A nanobody against a Weissella sigma-70 region 4 protein

The starting design was a nanobody of 115 residues, modelled with its three CDR loops and part of its framework against a largely helical patch of the target, an RNA polymerase sigma-70 region 4 domain-containing protein from Weissella. Nothing here was measured: every structure and every outcome is a prediction.

Target sequence: MAISKIFYEYFSGRYSINLKLCDITLNRLNISDATASVYNELKELINRQSETIETTLKVFPKDNQDIITKSYGKDKLTADALAKMYNTTPNHINKVRQKFTQSYKKNGGDVTSHHDILAKLH

Starting nanobody: EVQLVESGGGLVQAGESLRLSCAASGSTSSINVMGWYRQPPGKQREGVAAISSSGIIQYAESVKGRFAISKANAKNTVYLQMNSLRPEDTAVYYCKVDVGSNVYWGQGTQVTVSS

Structure prediction before any mutation:
Amino acid sequence: MAISKIFYEYFSGRYSINLKLCDITLNRLNISDATASVYNELKELINRQSETIETTLKVFPKDNQDIITKSYGKDKLTADALAKMYNTTPNHINKVRQKFTQSYKKNGGDVTSHHDILAKLH
Amino acid sequence: EVQLVESGGGLVQAGESLRLSCAASGSTSSINVMGWYRQPPGKQREGVAAISSSGIIQYAESVKGRFAISKANAKNTVYLQMNSLRPEDTAVYYCKVDVGSNVYWGQGTQVTVSS
Repeated sequence: MAISKIFYEYFSGRYSINLKLCDITLNRLNISDATASVYNELKELINRQSETIETTLKVFPKDNQDIITKSYGKDKLTADALAKMYNTTPNHINKVRQKFTQSYKKNGGDVTSHHDILAKLH
Repeated sequence: EVQLVESGGGLVQAGESLRLSCAASGSTSSINVMGWYRQPPGKQREGVAAISSSGIIQYAESVKGRFAISKANAKNTVYLQMNSLRPEDTAVYYCKVDVGSNVYWGQGTQVTVSS
């Protein structure tokens, strides 16, 4: 799974939605132990990936944090658009994004697919 | 590696109150859900109340307005305040705690409500 998909899901707000859905599901009184185990595992993964994203992001300069957030947010701004916004080059934007990906990996970023965990329900 | 100890059960008359406690110990750094279940005589275990780490609370319809779940995070303890008790609340009450990807159950505490 491409690491960029994790960033798109996180910064677009999908992870926050998925975390709420996990909490709702886990709180159902009729949930089986097997199903609870799978959703607890998914919740732990979402939290681990989110924490690594945030700790990785915080060490970047503030302009680069904004570049990363906007690159992977709902609008998925292109390197050309961001270069114009920050008075820089598309090459610089792409290098910031590449450094973020590399830093996520170096910080032990979990790349496990949420779909693979949910597949255990079948 | 998580141990659960329930307490607070007993024999009471209808209309009275009891407070159940369940203390979790051991590897408790990632508690996701804490809840109470009960097994009435001759019936299957049924859910009573649950509280998530984010504060989402759910109650069985039969106990809404009479029972209140709460937790003390510093003590890794979940409580069930049971008010206006009825004979049909008679059951063994079990604590359930989700930690990491694992689910743990207590040994149970008897609650008996006489009319």

Numbering runs sequentially along each chain, without an antibody scheme. The binder's CDR2 lay against target D23, N27 and L29 and reached K43. In CDR1, N32 hydrogen-bonded to target N40 and E44, while CDR3 met target S37, N40 and E41. Framework residues Y37 and W105 bonded to the target's L29 backbone and D33, respectively. Each round made swaps in the running best and was judged against it.

The first round made S30R and V33N in CDR1, and the pair was predicted to be very helpful. S30 had only grazed target E44, whereas the long, positive arginine packed against it and formed a salt bridge. N33 kept valine's contact with target L26 and added a hydrogen bond from its amide to target N27. Either could explain the gain, and both were carried forward.

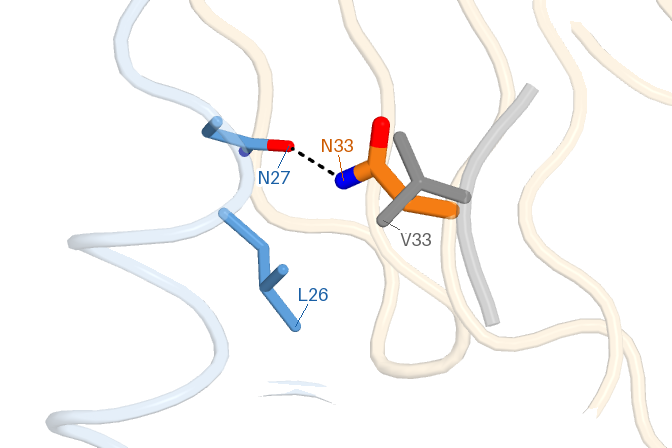
V33N beside target L26 and N27, with the old side chain in gray, the new one in orange and target residues in blue. In every panel, a dashed line is a polar contact in that particular model; only those that persist from model to model count as bonds in the text.

Next came S29G in CDR1 and D98V in CDR3, computed to be strongly unfavorable. The complex could no longer be placed with confidence, so there were no new contacts to read. S29 had made no steady contact, while D98 had hydrogen-bonded to target N40, which valine's side chain cannot do. That cast suspicion on D98V without proving it responsible.

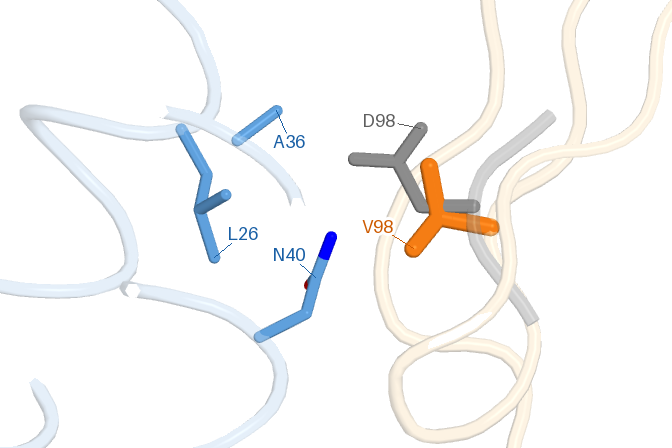
D98V with target L26, A36 and N40.

Round three combined S53D and Q58T in CDR2 and was predicted to be helpful. Aspartate turned a hydrogen bond with target K43 into a salt bridge, though it also sat near the like charge of target D23. Threonine still packed against target L29, and its hydroxyl could now bond to target N27. Both swaps joined the running best, despite the loss of binder Y37's hydrogen bond.

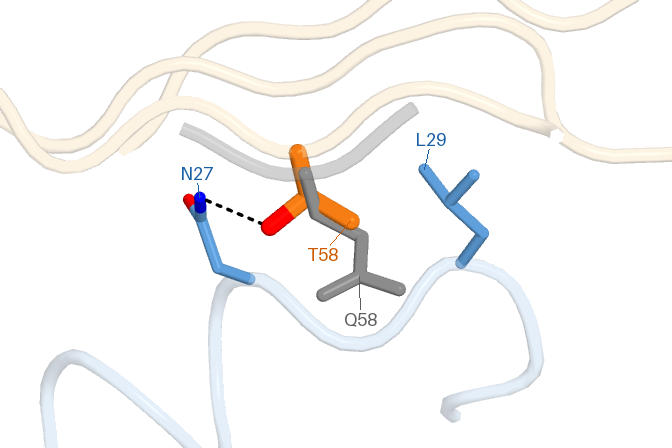
Q58T with target N27 and L29.

S54T, I56L and V99A followed, and together they were computed to be favorable. T54 preserved the hydrogen bond to target D23. L56 kept its backbone bond to target N27 and added packing against target D23 and I24, perhaps because leucine branches farther from the backbone. Position 99 had no steady contact either way. Elsewhere, binder Y37 regained its bond, V103 met target A36, and R30 let go of target E44. All three swaps were kept.

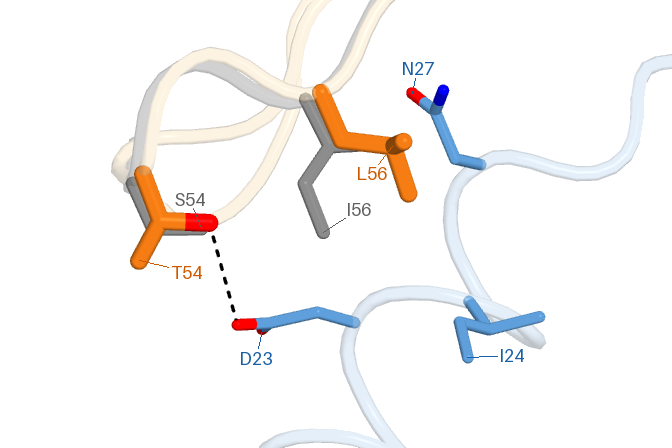
I56L and S54T with target D23, I24 and N27.

In round five, I51Y with D98I was predicted to be very harmful. Position 51, in CDR2, only brushed target N27 with either side chain. Isoleucine at 98 still packed against target N40 but could not hydrogen-bond to it. The binder's G100 backbone took up a bond to N40, while S101 and V103 lost their packing on target E41 and A36. The swaps were dropped.

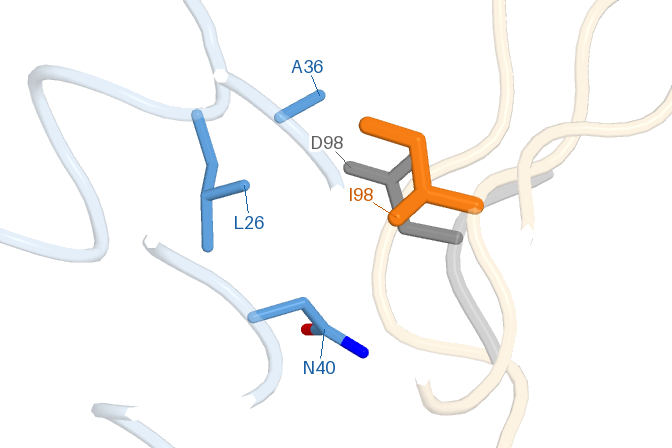
D98I with target L26, A36 and N40.

Round six tried I51Y, D98I and V103L, a combination computed to be unfavorable, though less severely. Positions 51 and 98 behaved as before, and the longer leucine at 103 packed against target D33 in place of A36. Since V103L was the only difference from round five, it appeared to soften the damage, possibly by giving CDR3 another resting place.

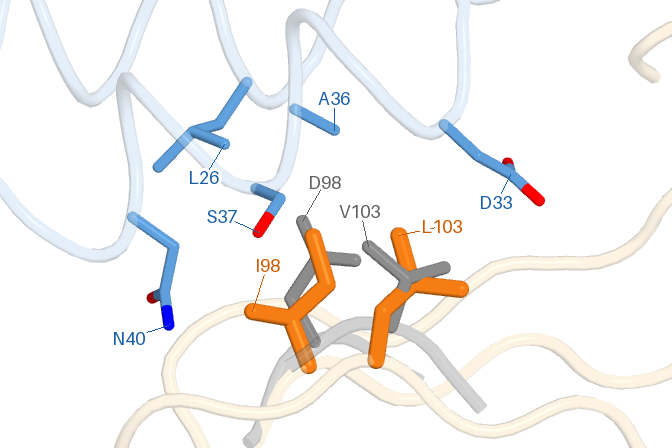
V103L and D98I with target L26, D33, A36, S37 and N40.

D98I and V103L on their own were then predicted to be harmless, with no gain, and the running best stayed. Again I98 packed on target N40, binder G100 supplied a hydrogen bond to it, and L103 lay against target D33. So the aspartate was replaceable in this setting. The comparison with round six also identified I51Y as a cost, which its faint target contact did not explain.

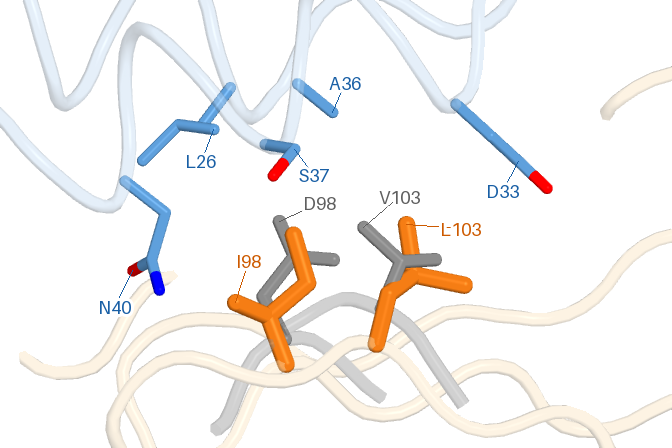
V103L and D98I near target L26, D33, A36, S37 and N40.

Round eight brought I57P and D98K, computed to be highly unfavorable. Lysine left target N40 and bonded to the backbone of target L26. Position 57 remained marginal to the interface, but proline restricts the backbone and may have disturbed CDR2, where T54 lost its bond to target D23. Although binder R30 recovered its salt bridge, the pair was set aside.

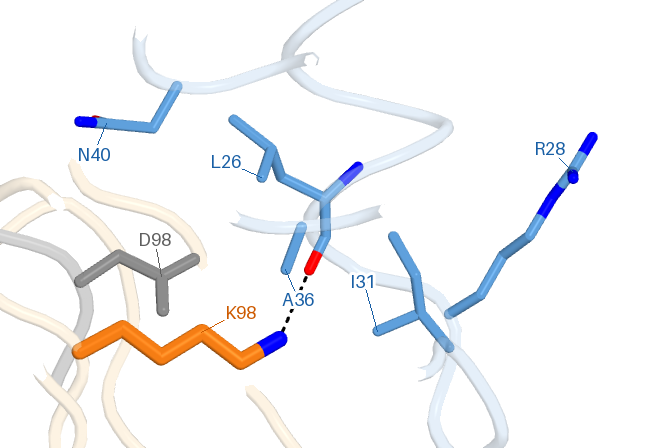
D98K with target L26, R28, I31, A36 and N40.

I51Y, G55D and V103L, in round nine, were predicted to be harmful. Neither Y51 nor D55 engaged the target to any extent. L103 spread across target D33, A36 and S37, while binder W105 lost its packing on D33. Wider contact at 103 was thus not enough to carry the set, and the tyrosine was again a plausible burden.

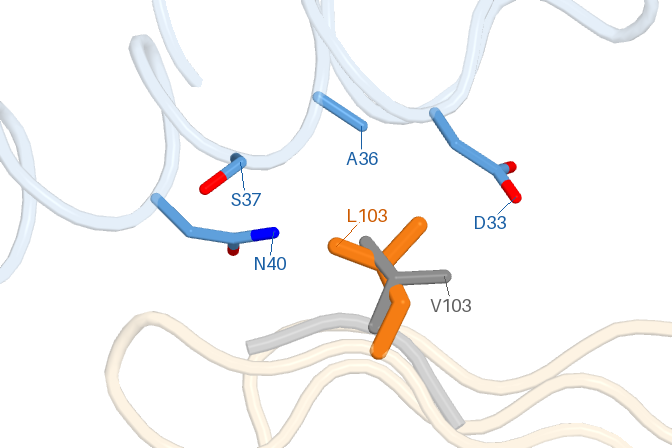
V103L with target D33, A36, S37 and N40.

For N32L with I57Q, the computed effect was strongly unfavorable. Binder N32 had hydrogen-bonded to target N40 and E44 and packed against K43; leucine merely packed against N40. Position 57 still scarcely reached target N27. The likelier cause was placing a hydrocarbon of similar size where the amide had served two polar partners, though the swaps were not separated.

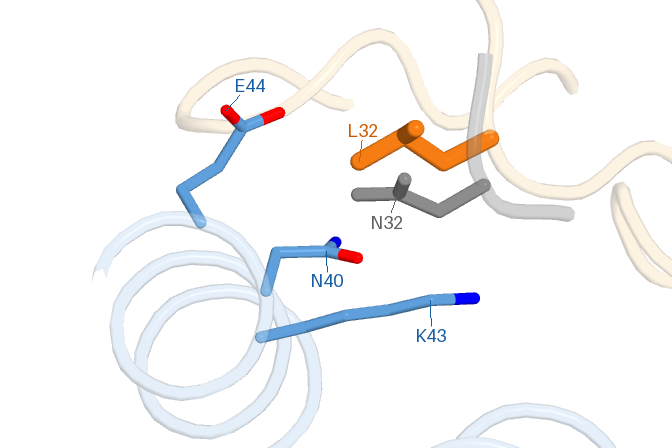
N32L with target N40, K43 and E44.

Round eleven paired T58K with D98A and was predicted to be very harmful. Both new side chains retained packing, K58 on target L29 and A98 on target N40, but their hydrogen bonds to target N27 and N40 were gone. New backbone bonds from binder G100 and S101 evidently did not compensate. Short polar groups seemed a better match here.

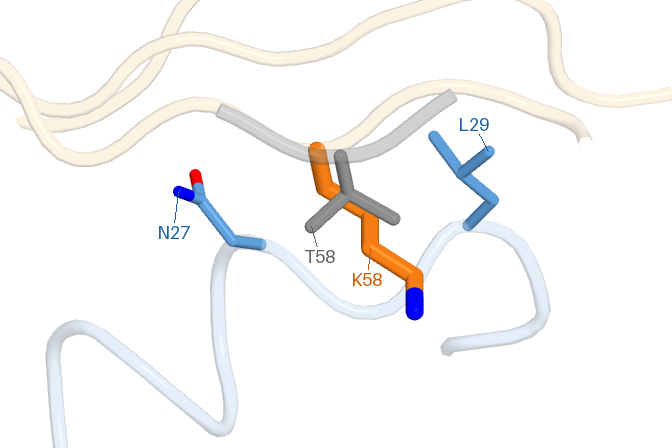
T58K with target N27 and L29.

N32V and L56F came next and were computed to be markedly unfavorable. Valine gave up both of N32's hydrogen bonds and touched target L26 instead. Phenylalanine kept the backbone bond to target N27 and the packing on I24, but lost D23, so the larger ring bought no extra reach. As in round ten, a nonpolar residue at 32 accompanied a large setback.

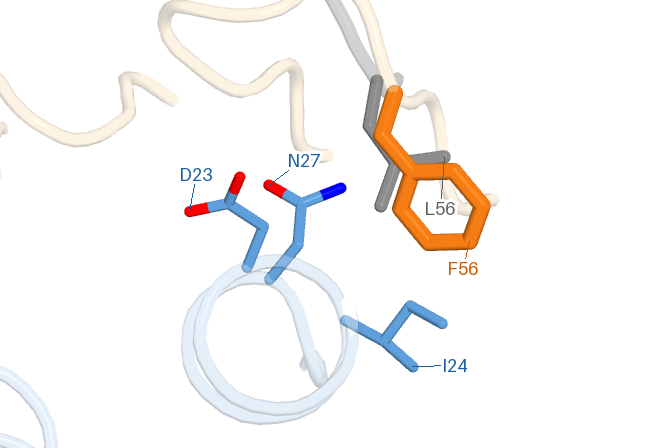
L56F with target D23, I24 and N27.

Round thirteen made S29G, D98I and V103L, and the prediction was neutral, leaving the running best in place. The contacts repeated those of round seven, and binder position 29 stayed clear of the target. Glycine therefore looked harmless here, which pointed further toward D98V as the problem in round two, although the surrounding sequence had since changed.

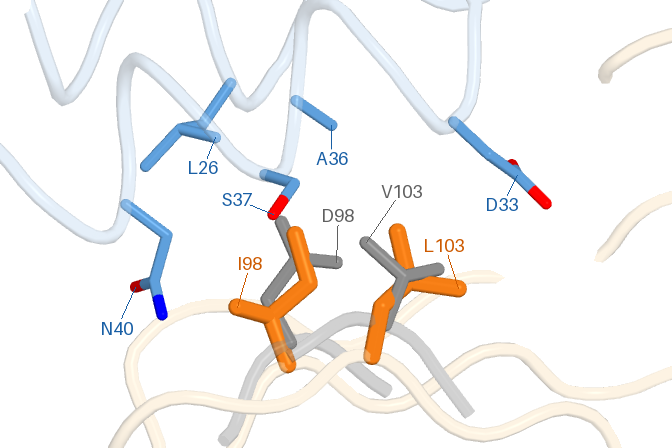
D98I and V103L with target L26, D33, A36, S37 and N40.

A50I together with V103K was predicted to be very harmful. Isoleucine added target L29 to alanine's contact with N27, and lysine formed a salt bridge with target D33. Yet binder N33 lost its hydrogen bond to target N27, and W105 lost its own to D33. The new side chains may have displaced partners that already served those residues well.

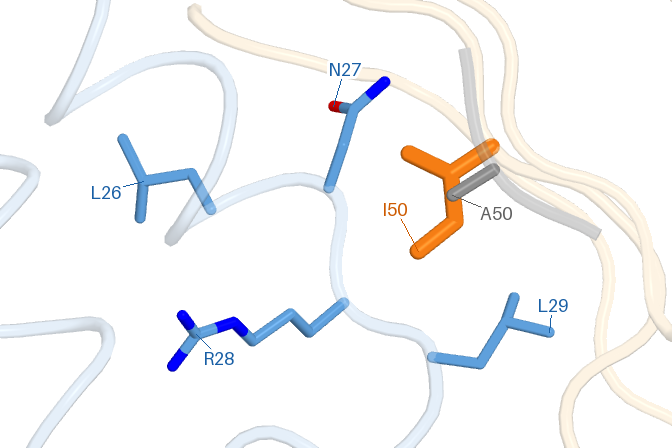
A50I with target L26, N27, R28 and L29.

In round fifteen, I51Y, G55D and D98I were computed to be strongly unfavorable. Y51 hardly met the target, D55 made no steady contact, and I98 packed on target N40 without bonding to it. CDR3 again lost its packing on target E41 and A36. This closely resembled round five, so G55D offered no evident rescue.

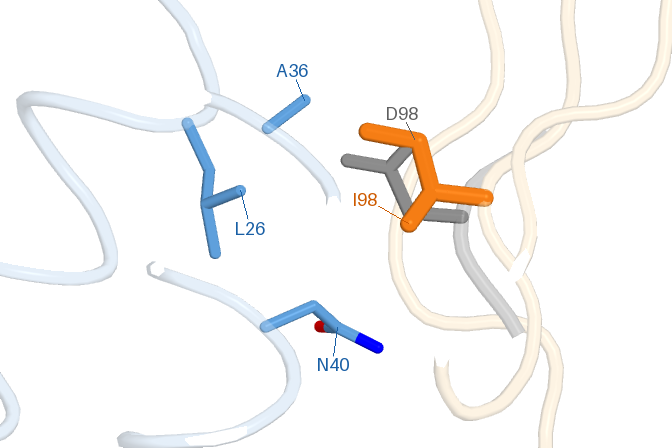
D98I near target L26, A36 and N40.

Y59P with S101L was predicted to be harmful. Position 59 only skimmed target L29 before and after, while leucine at 101 extended serine's contact with target E41 to include E44. The contacts alone did not explain the decline. Proline may have strained the strand beside binder T58, or a greasy side chain may have suited two glutamates poorly.

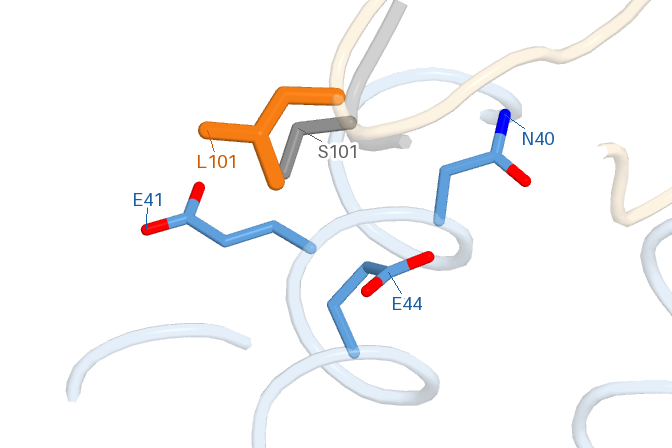
S101L with target N40, E41 and E44.

Round seventeen combined A50L, S52D and D98P, with an unfavorable computed result. L50 packed on target N27 and L29, and binder N33 lost its bond to N27, just as with isoleucine at 50. D52 bonded to target N27 but brought another negative charge near target D23, which lost its bond from binder T54. P98 kept only packing on target N40. Crowding and charge repulsion were both plausible causes.

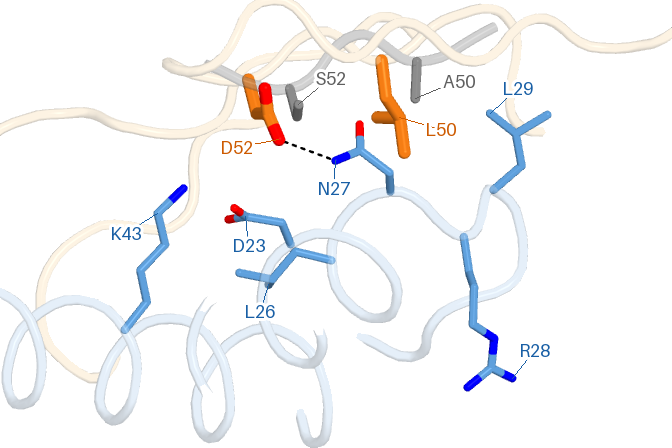
A50L and S52D with target D23, L26, N27, R28, L29 and K43.

The best design overall was therefore the one from round four, carrying S30R, V33N, S53D, S54T, I56L, Q58T and V99A. It was predicted to be far better than the start, with a confidently modelled interface.

Final nanobody: EVQLVESGGGLVQAGESLRLSCAASGSTSRINNMGWYRQPPGKQREGVAAISDTGLITYAESVKGRFAISKANAKNTVYLQMNSLRPEDTAVYYCKVDAGSNVYWGQGTQVTVSS

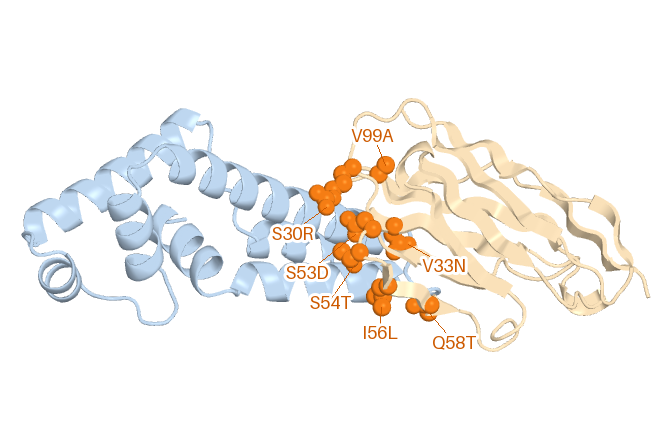
The whole final complex, with the target in pale blue, the binder in pale orange and side chains that differ from the start as orange spheres.

For this target, the predictions favor short polar side chains around two asparagines. Target N27 took hydrogen bonds from binder N33, T58 and the backbone of L56, with a small alanine at 50 apparently leaving them room. Target N40 took bonds from binder N32, which also served target E44, and from D98. Around these, the favored design offered an aspartate at 53 for target K43, a hydroxyl at 54 for target D23, leucine at 56 against target I24, and framework Y37 and W105 for target L29 and D33. R30 was retained without a lasting salt bridge.

The predictions argue most directly against tyrosine at binder position 51, and against replacing D98, where only isoleucine accompanied by L103 broke even. More tentatively, because the swaps came in groups, they disfavor nonpolar residues at 32, bulk at 50, prolines at 57 and 59, lysines at 58 and 103, and further negative charge beside target D23. They favor adding contacts that leave the hydrogen bonds to target N27 and N40 intact.